# Worked Problems in Binder Design: A Nanobody Against TnpV

The target is TnpV protein from Christensenellaceae; the sequence shown may be one domain of it.

Target sequence: MSRIKINESKIGRYGRMRLVFIKEHRKDLYTELLFSGSLEDYLCELNKEVLDRIWEYTCQIAKEQGIDEELKAHDQMAWVGTMNAIKAQAEEVILNEIIRE

Starting binder, a nanobody numbered sequentially along its chain: DVQLVESGGGLVNPGGSLRLSCAASGRTLSDYAVGWFRQAPGKEREFVVAILWDGSTTDAVSLEGRFTISRDNAKNTVYLQINSLRPEDTAVYYCASGHPPFPPWAADPDNWIYWGQGTLVTVSS

The two are predicted to dock like this:
Amino acid sequence: MSRIKINESKIGRYGRMRLVFIKEHRKDLYTELLFSGSLEDYLCELNKEVLDRIWEYTCQIAKEQGIDEELKAHDQMAWVGTMNAIKAQAEEVILNEIIRE
Amino acid sequence: DVQLVESGGGLVNPGGSLRLSCAASGRTLSDYAVGWFRQAPGKEREFVVAILWDGSTTDAVSLEGRFTISRDNAKNTVYLQINSLRPEDTAVYYCASGHPPFPPWAADPDNWIYWGQGTLVTVSS
């Protein structure tokens, strides 16, 4: 069981995070996916879902905060910092909803 | 799902030019950002250039503008034009697509969703 090789580049950052989580905290799910041969595909699809959700939330939060192209043109460092903070906020929400359940 | 197929790689002389293609199926590339990465032997995947759905582009500063991306929506294909080829450009070149990442995030391969299999470019010494 522990000898299965997963292509860690293919499953992405969030696939790797999910793999660690289910091996530790959801052994039932891990075992089911392993025996059905679906583990890599599951992690790839989950990684895509997480990326989609983070992008959606990042865009929503940026719109709510009024972040626009004028800030980017006027103060690129402030814009980068704000967008990074927004992405981190969105990421934490999505990690809790999808990865850590 | 988007499926990406790169083509156009091969052996070229220094100073030459090469045009790579990335053809997509499954979905229209105009709904996604498209980028090119490359990976030389023993190195990490390196960002080259990207084009967003609105046609704006961003590239790696270190490549000195020798790499140009373009899109043909009628053929659902993105191109990478490589000029003034150098031996250090030898690498496997990958096409990637994803949601429109901000330019600060484009350089991180983990921010891209779909990847092609790669096409090898070899620049003779």

The structures and the binding outcomes below are all computed; no laboratory measurement of affinity supports them.

## Trial 1: Asn111Tyr/Ile113Leu

Problem: Both changes fall in the binder's third variable loop, CDR3. In the starting design, the binder's Asn111 makes slight contact with the target's Arg13, Leu51 and Lys87, while its Ile113 lies against the target's Lys48 and Leu51. Tag the Asn111Tyr/Ile113Leu variant with one of: better, worse, tie.

Solution: Worse, by prediction, so the starting design remains the best design so far. The variant's modelled placement is too uncertain to supply new contacts. Tyrosine is much bulkier than asparagine and may crowd this spot, but the two changes cannot be separated.

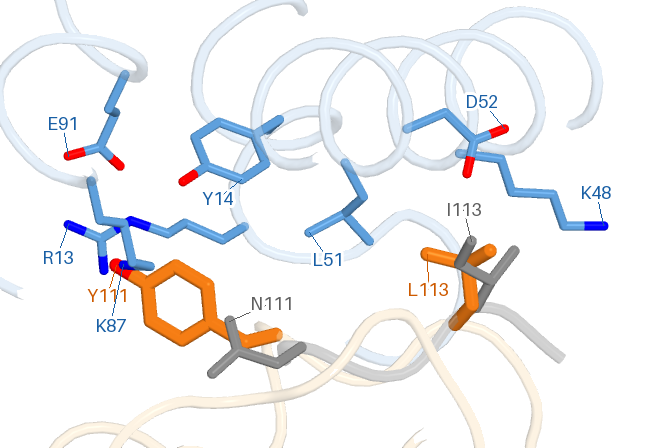
Close-up of Asn111Tyr and Ile113Leu, with the old side chains gray, the new ones orange, and target residues including Arg13, Lys48, Leu51 and Lys87 blue. The close-ups each come from a single predicted structure, whose polar contacts are dashed; the discussion ignores those that don't recur across predictions.

## Trial 2: Pro100Glu/Trp112Leu

Problem: The binder's Pro100, early in CDR3, grazes the target's Trp55. Its Trp112, near the loop's far end, grazes the target's Leu51. Can Pro100Glu/Trp112Leu be regarded as beneficial for engagement of the target?

Solution: No, it is predicted to be detrimental, and the best design so far stands. No reliable contacts can be read for either new residue. A charged glutamate is probably a poor neighbor for the aromatic face of the target's Trp55, though the loss of the binder's tryptophan may matter as well.

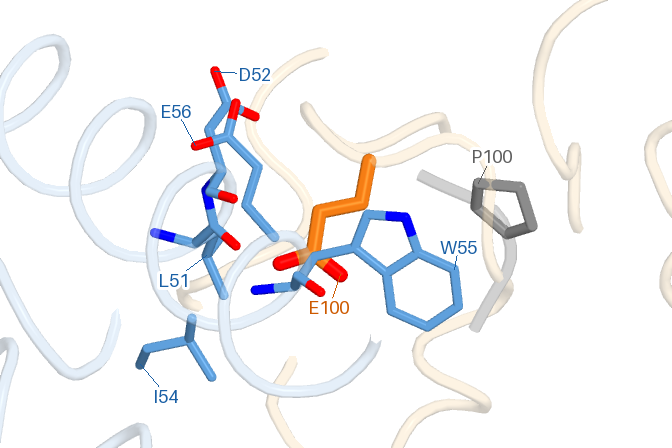
Close-up of Pro100Glu, the variant laid onto the earlier design's pose, with the target's Leu51, Asp52 and Trp55 among the residues drawn.

## Trial 3: Pro101Ser

Problem: The binder's Pro101, also in CDR3, makes only a light contact with the target's Trp55. Had the designers chosen Pro101Ser, would the binder have held onto the target more firmly?

Solution: No, less firmly, according to the prediction; Pro101 stays. The model does not settle on a dependable position for the variant. Serine is smaller and more polar than proline and leaves the loop more flexible, which may be the cost here.

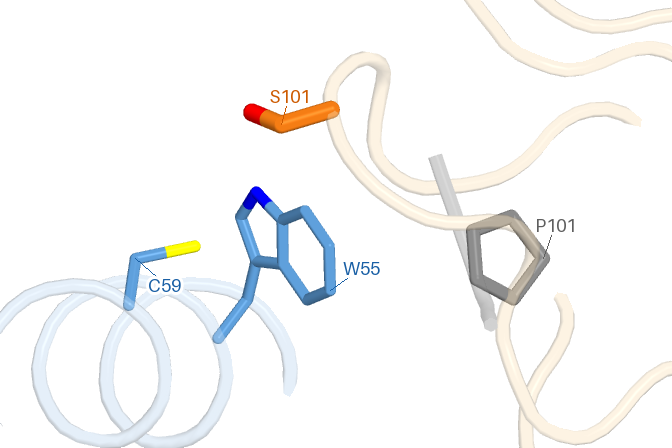
Close-up of Pro101Ser, the variant laid onto the earlier design's pose, with the target's Trp55 and Cys59.

## Trial 4: Phe102Gly

Problem: The binder's Phe102, in CDR3, rests against the target's Thr58, Trp79 and Met83. Can you please tell me, is the Phe102Gly variant better, worse, or the same as the best design so far for binding the target?

Solution: Worse, as predicted, and Phe102 is kept. The new complex is not modelled with enough confidence to list contacts. Glycine has no side chain to cover the target's largely greasy patch, which likely explains the loss.

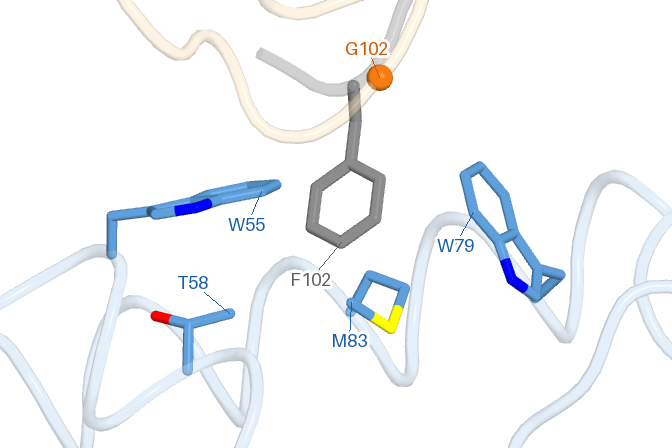
Close-up of Phe102Gly, the variant laid onto the earlier design's pose, with the target's Trp55, Thr58, Trp79 and Met83.

## Trial 5: Asp108Glu

Problem: The binder's Asp108, in the later half of CDR3, forms a salt bridge with the target's Arg13. Should I prioritize Asp108Glu when choosing which binders to make?

Solution: No, deprioritize it; predicted binding falls, and Asp108 remains. The variant's pose is unclear. Glutamate has the same charge but a longer side chain, so the length of the acid probably matters at this position.

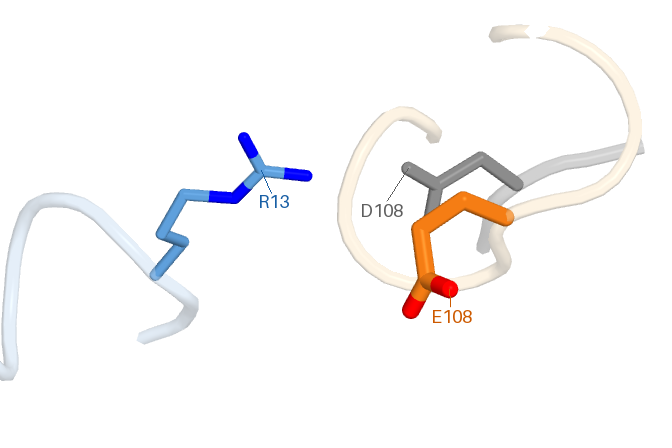
Close-up of Asp108Glu beside the target's Arg13.

## Trial 6: His99Arg/Pro100Leu/Phe102Ile

Problem: Three neighboring CDR3 residues change together. The binder's His99 lies against the target's Trp55, its Pro100 touches that same tryptophan lightly, and its Phe102 covers the target's Thr58, Trp79 and Met83. Tag the His99Arg/Pro100Leu/Phe102Ile variant: better, worse or tie?

Solution: Better, by prediction, and all three changes are carried forward. The binder's Arg99 keeps the target's Trp55 and adds a salt bridge with the target's Asp52, while Leu100 now sits firmly against Trp55. Ile102 has no steady contact. The added charge pairing and greasy contact probably outweigh what Phe102 gave up, but no single change can take the credit.

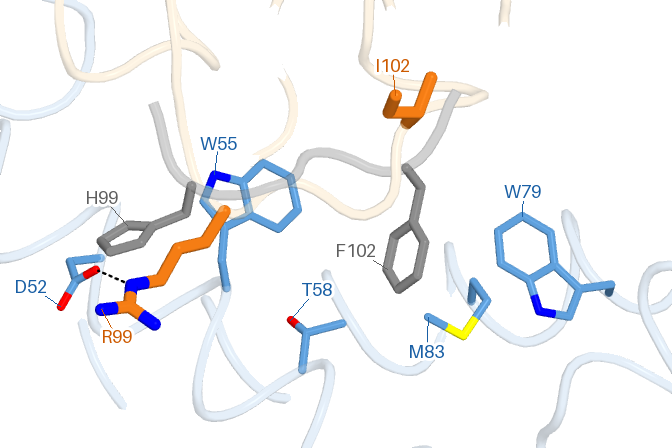
Close-up of His99Arg and Phe102Ile, with the target's Asp52, Trp55, Trp79 and Met83 among the residues drawn.

## Trial 7: Pro101Ser/Ile113Tyr

Problem: In the best design so far, the binder's Pro101 has no steady target contact, and its Ile113 lies against the target's Lys48 and Leu51. Can Pro101Ser/Ile113Tyr be regarded as beneficial for engagement of the target?

Solution: Yes, it is predicted to be beneficial, and both changes are kept. The binder's Tyr113 holds the contacts with Lys48 and Leu51 and also reaches the target's Asp52, with a hydrogen bond. Ser101 still touches nothing steadily. The polar, aromatic tyrosine seems the likelier source of the gain, although the pair was never split.

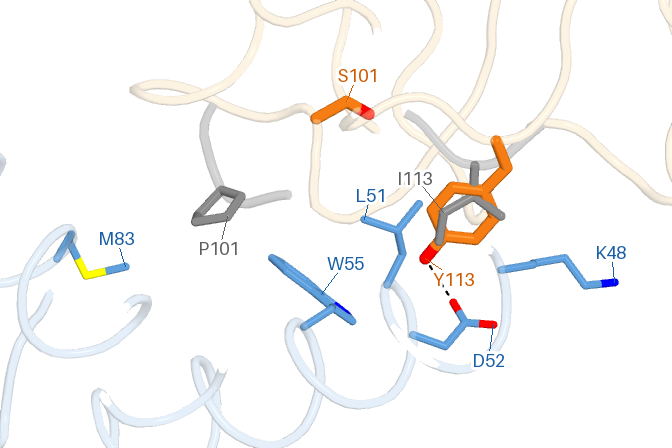
Close-up of Pro101Ser and Ile113Tyr, with the target's Lys48, Leu51, Asp52 and Trp55 among the residues drawn.

## Trial 8: Leu100Phe/Asp110Asn

Problem: The binder's Leu100 now lies against the target's Ile54, Trp55 and Lys87. Its Asp110 forms salt bridges with the target's Arg13 and Arg16. Had the designers chosen Leu100Phe/Asp110Asn, would the binder have held on more firmly?

Solution: No, less firmly, by prediction, so Leu100 and Asp110 stay. Phe100 keeps only the target's Trp55, and Asn110 still touches Arg13 but has lost both salt bridges. Removing a negative charge that faces two arginines probably hurts, though the phenylalanine may share the blame.

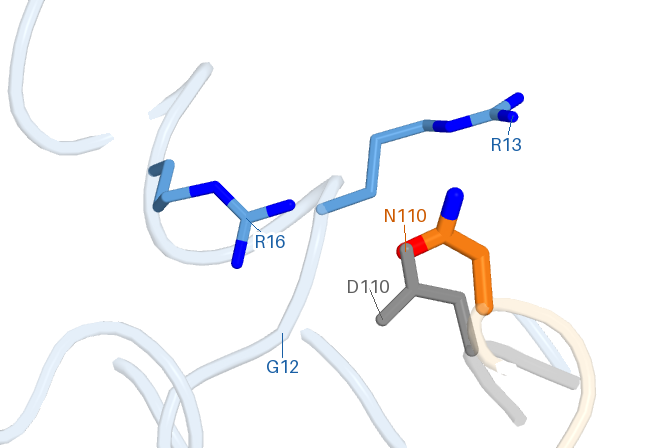
Close-up of Asp110Asn, with the target's Gly12, Arg13 and Arg16.

## Trial 9: Arg99His/Asn111Asp/Tyr113Ile

Problem: The binder's Arg99 sits against the target's Trp55, its Asn111 makes slight contact with Arg13, Leu51 and Lys87, and its Tyr113 contacts Lys48, Leu51 and Asp52, hydrogen-bonding to the last. Can you please tell me, is the Arg99His/Asn111Asp/Tyr113Ile variant better, worse, or the same as the best design so far?

Solution: Far worse, in the prediction; none of the three is kept. The new pose cannot be trusted in detail. Isoleucine cannot make tyrosine's side-chain hydrogen bond to the target's Asp52, a plausible part of the loss, but three changes are entangled.

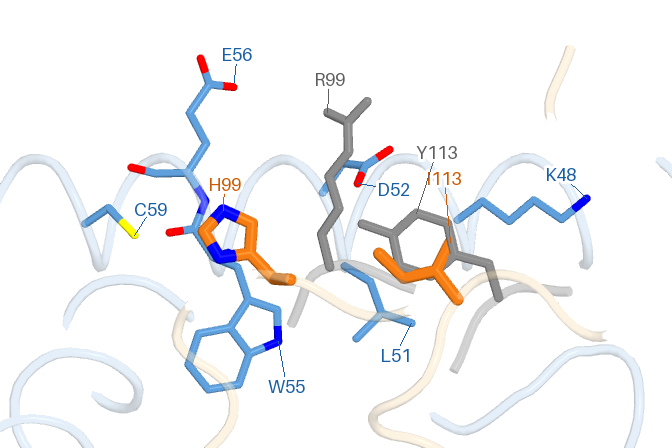
Close-up of Arg99His and Tyr113Ile, with the target's Lys48, Leu51, Asp52 and Trp55 among the residues drawn.

## Trial 10: Leu100Ile/Tyr113Val/Tyr114Arg

Problem: The binder's Leu100 lies against the target's Ile54, Trp55 and Lys87. Its Tyr113 contacts Lys48, Leu51 and Asp52, and its Tyr114 hydrogen-bonds to Lys48. Should I prioritize Leu100Ile/Tyr113Val/Tyr114Arg when choosing which binders to make?

Solution: No, deprioritize it; predicted binding falls, and the best design so far is unchanged. Ile100 only brushes the target's Trp55, Val113 loses Asp52, and Arg114 makes no steady contact. Arginine's positive charge is an unlikely partner for the target's Lys48, but all three positions weaken together.

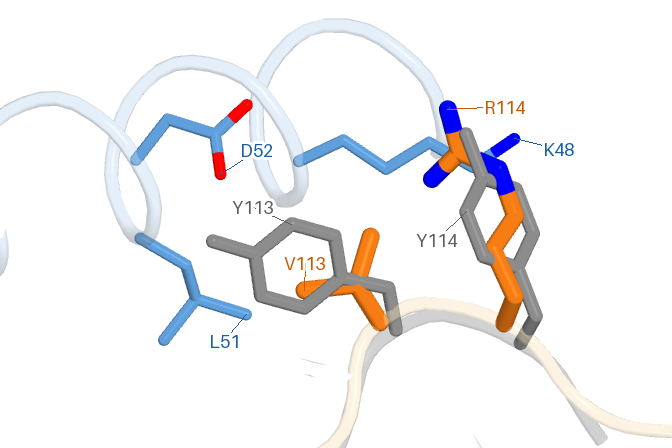
Close-up of Tyr113Val and Tyr114Arg, with the target's Lys48, Leu51 and Asp52.

## Trial 11: Tyr113Phe

Problem: The binder's Tyr113 again contacts the target's Lys48, Leu51 and Asp52, with its hydrogen bond to Asp52. This change removes only the hydroxyl group. Tag the Tyr113Phe variant: better, worse or tie?

Solution: Worse, and by a large predicted margin, so Tyr113 stays. The model offers no dependable contacts for Phe113. As the ring is kept and only the hydroxyl goes, the lost hydrogen bond to the target's Asp52 is the likely reason.

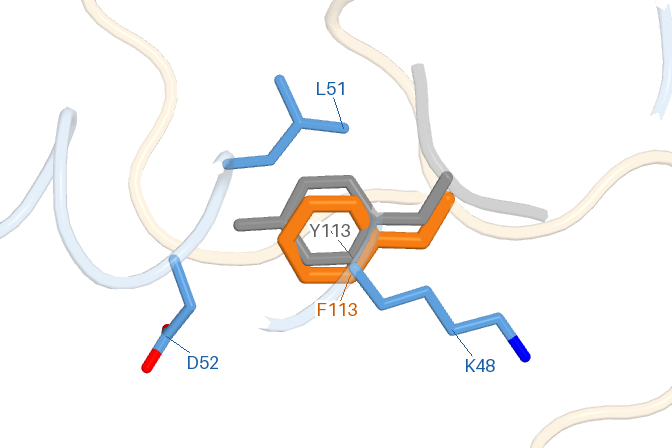
Close-up of Tyr113Phe, with the target's Lys48, Leu51 and Asp52.

## Trial 12: Pro103Glu/Asp110Gln/Tyr113Ser

Problem: The binder's Pro103 touches the target's Trp79 lightly, its Asp110 pairs with Arg13 and Arg16, and its Tyr113 contacts Lys48, Leu51 and Asp52. Can Pro103Glu/Asp110Gln/Tyr113Ser be regarded as beneficial for engagement of the target?

Solution: No, it is predicted to be strongly detrimental, and nothing is carried forward. The variant's placement is unresolved. Glutamine lacks the charge to pair with the target's arginines, and serine lacks tyrosine's ring; either could contribute.

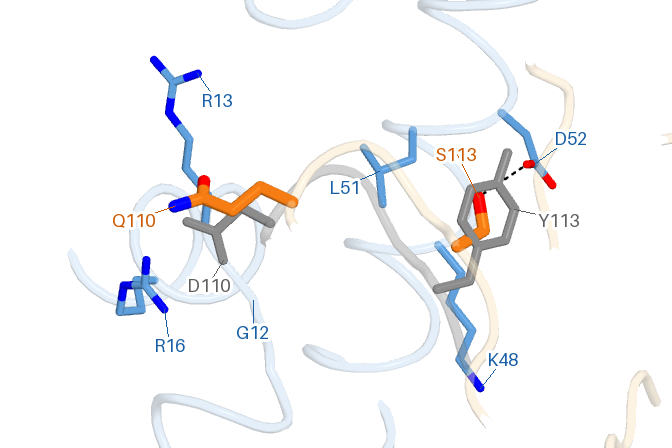
Close-up of Asp110Gln and Tyr113Ser, with the target's Arg13, Arg16, Lys48, Leu51 and Asp52 among the residues drawn.

## Trial 13: Pro104Ile

Problem: The binder's Pro104, mid-CDR3, lies against the target's Trp79 and Val80. Had the designers chosen Pro104Ile, would the binder have held onto the target more firmly?

Solution: Yes, more firmly, by prediction, and Ile104 joins the best design so far. It touches the same two target residues. Nearby, the binder's Ile102 gains the target's Trp79 and Met83, while Arg99 shifts from Trp55 to Asp52. A larger greasy side chain plausibly suits this patch, though the contacts at position 104 itself do not show why.

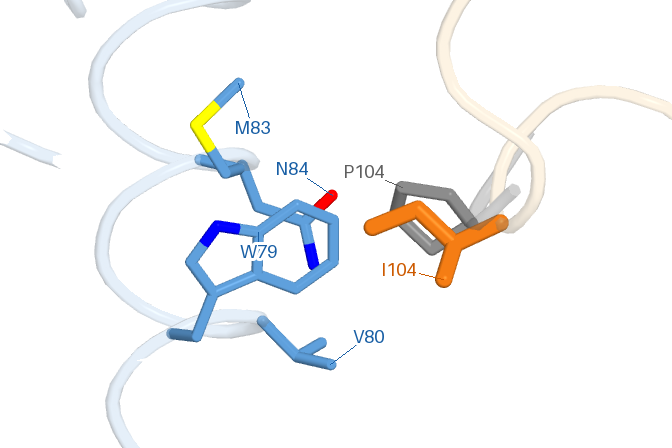
Close-up of Pro104Ile, with the target's Trp79, Val80, Met83 and Asn84.

## Trial 14: Leu100Ile/Tyr113Phe

Problem: The binder's Leu100 now lies against the target's Trp55 alone, and its Tyr113 holds Lys48, Leu51 and Asp52 as before. Can you please tell me, is the Leu100Ile/Tyr113Phe variant better, worse, or the same as the best design so far?

Solution: Far worse, as predicted, and both original residues remain. Its contacts cannot be read with confidence. The missing tyrosine hydroxyl probably contributes, as it may have in the earlier Tyr113Phe trial, but the share due to Leu100Ile is not visible here.

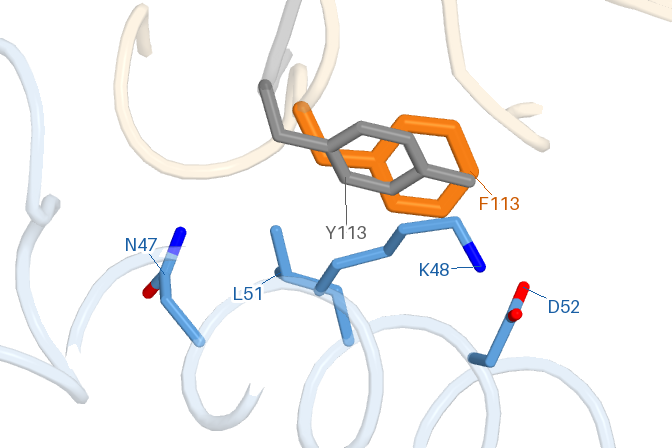
Close-up of Tyr113Phe, with the target's Asn47, Lys48, Leu51 and Asp52.

## Trial 15: Ile102Tyr/Trp105Ile/Tyr113Arg

Problem: The binder's Ile102 lies against the target's Trp79 and Met83. Its Trp105 covers Trp55, Thr58, Met83 and Lys87 and hydrogen-bonds to Asn84, while its Tyr113 contacts Lys48, Leu51 and Asp52. Should I prioritize Ile102Tyr/Trp105Ile/Tyr113Arg when choosing which binders to make?

Solution: No, deprioritize it; predicted binding falls sharply, and the design stays as it was. No trustworthy pose emerges. Isoleucine is smaller than tryptophan and cannot hydrogen-bond through its side chain, so Trp105Ile is a likely contributor, not a proven one.

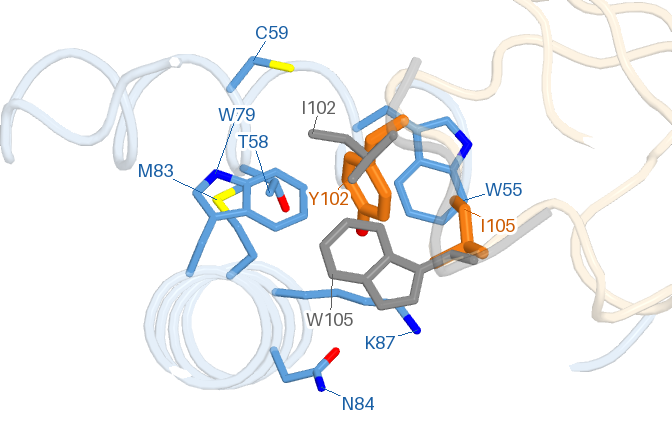
Close-up of Ile102Tyr and Trp105Ile, the variant laid onto the earlier design's pose, with the target's Trp55, Trp79, Met83, Asn84 and Lys87 among the residues drawn.

## Trial 16: Asn111His

Problem: In the best design so far, the binder's Asn111 lies against the target's Trp55. Tag the Asn111His variant: better, worse or tie?

Solution: Worse, by a large predicted margin; Asn111 is retained. The model is unsure where the variant sits, and the contacts do not explain the size of the fall. Histidine's greater bulk is one possibility.

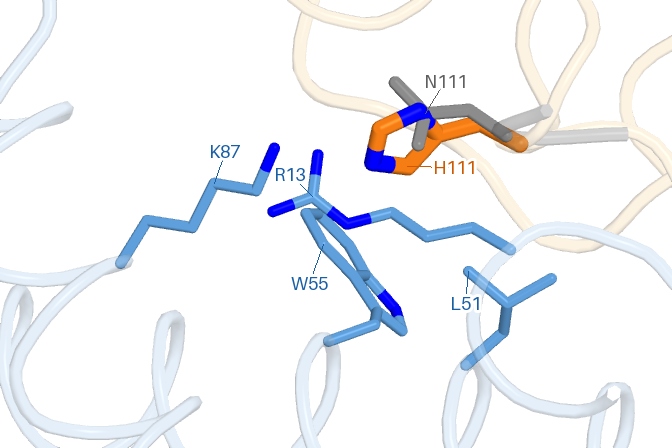
Close-up of Asn111His, with the target's Arg13, Leu51, Trp55 and Lys87.

## Trial 17: Leu100Ile

Problem: The binder's Leu100 lies against the target's Trp55. Isoleucine is equally greasy but branches closer to the backbone. Can Leu100Ile be regarded as beneficial for engagement of the target?

Solution: No, it is predicted to be strongly detrimental, and Leu100 stays. Ile100 loses steady contact with the target's Trp55. Since greasiness hardly changes, side-chain shape is the likely reason.

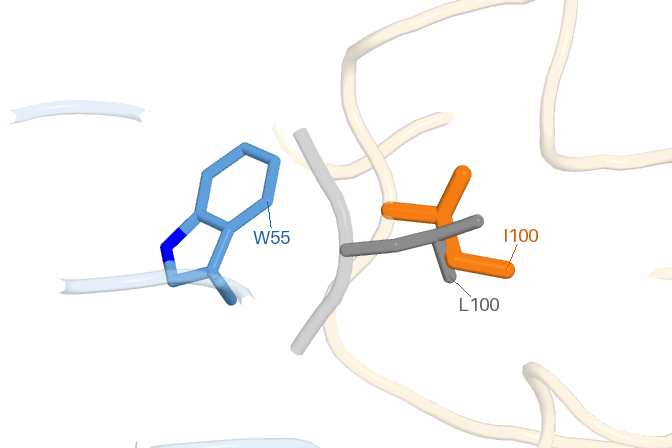
Close-up of Leu100Ile beside the target's Trp55.

## The final design

The overall best is the design reached with Pro104Ile. It carries His99Arg, Pro100Leu, Pro101Ser, Phe102Ile, Pro104Ile and Ile113Tyr, and is predicted to bind far better than the starting design.

Final binder sequence: DVQLVESGGGLVNPGGSLRLSCAASGRTLSDYAVGWFRQAPGKEREFVVAILWDGSTTDAVSLEGRFTISRDNAKNTVYLQINSLRPEDTAVYYCASGRLSIPIWAADPDNWYYWGQGTLVTVSS

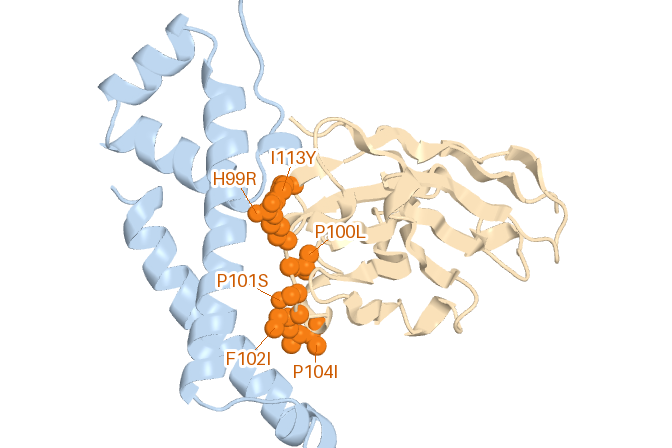
The whole final complex, target pale blue and binder pale orange, with the side chains that differ from the start shown as orange spheres.

## What this target wants from a binder

The predictions favor a CDR3 that combines greasy, aromatic and acidic side chains. Position 113 wants tyrosine, which touches the target's Lys48 and Leu51 and hydrogen-bonds to Asp52; removing the hydroxyl alone is costly. Position 100 wants leucine against the target's Trp55, and even isoleucine fails there on its own.

Isoleucine is favored over proline at 104, against the target's Trp79 and Val80. At 102, glycine fails in place of the original phenylalanine; isoleucine serves in the final design, but it arrived with other changes. Trp105 has the broadest set of contacts and looks worth keeping, though it was only altered in company.

Aspartate suits position 108, facing the target's Arg13, and the longer glutamate does not. Aspartate at 110 pairs with Arg13 and Arg16; both uncharged replacements lost, always alongside other changes. Arg99 probably helps through the target's Asp52, again without a test of its own. Asn111 is best left alone, since histidine there is predicted to be very costly.

Serine at 101 lost alone in the starting design but was part of a later gain, so its value depends on context or remains unclear. What to avoid, then, is trimming the greasy contacts, neutralizing the acids that face the target's arginines, or assuming that a similar side chain will do the same job.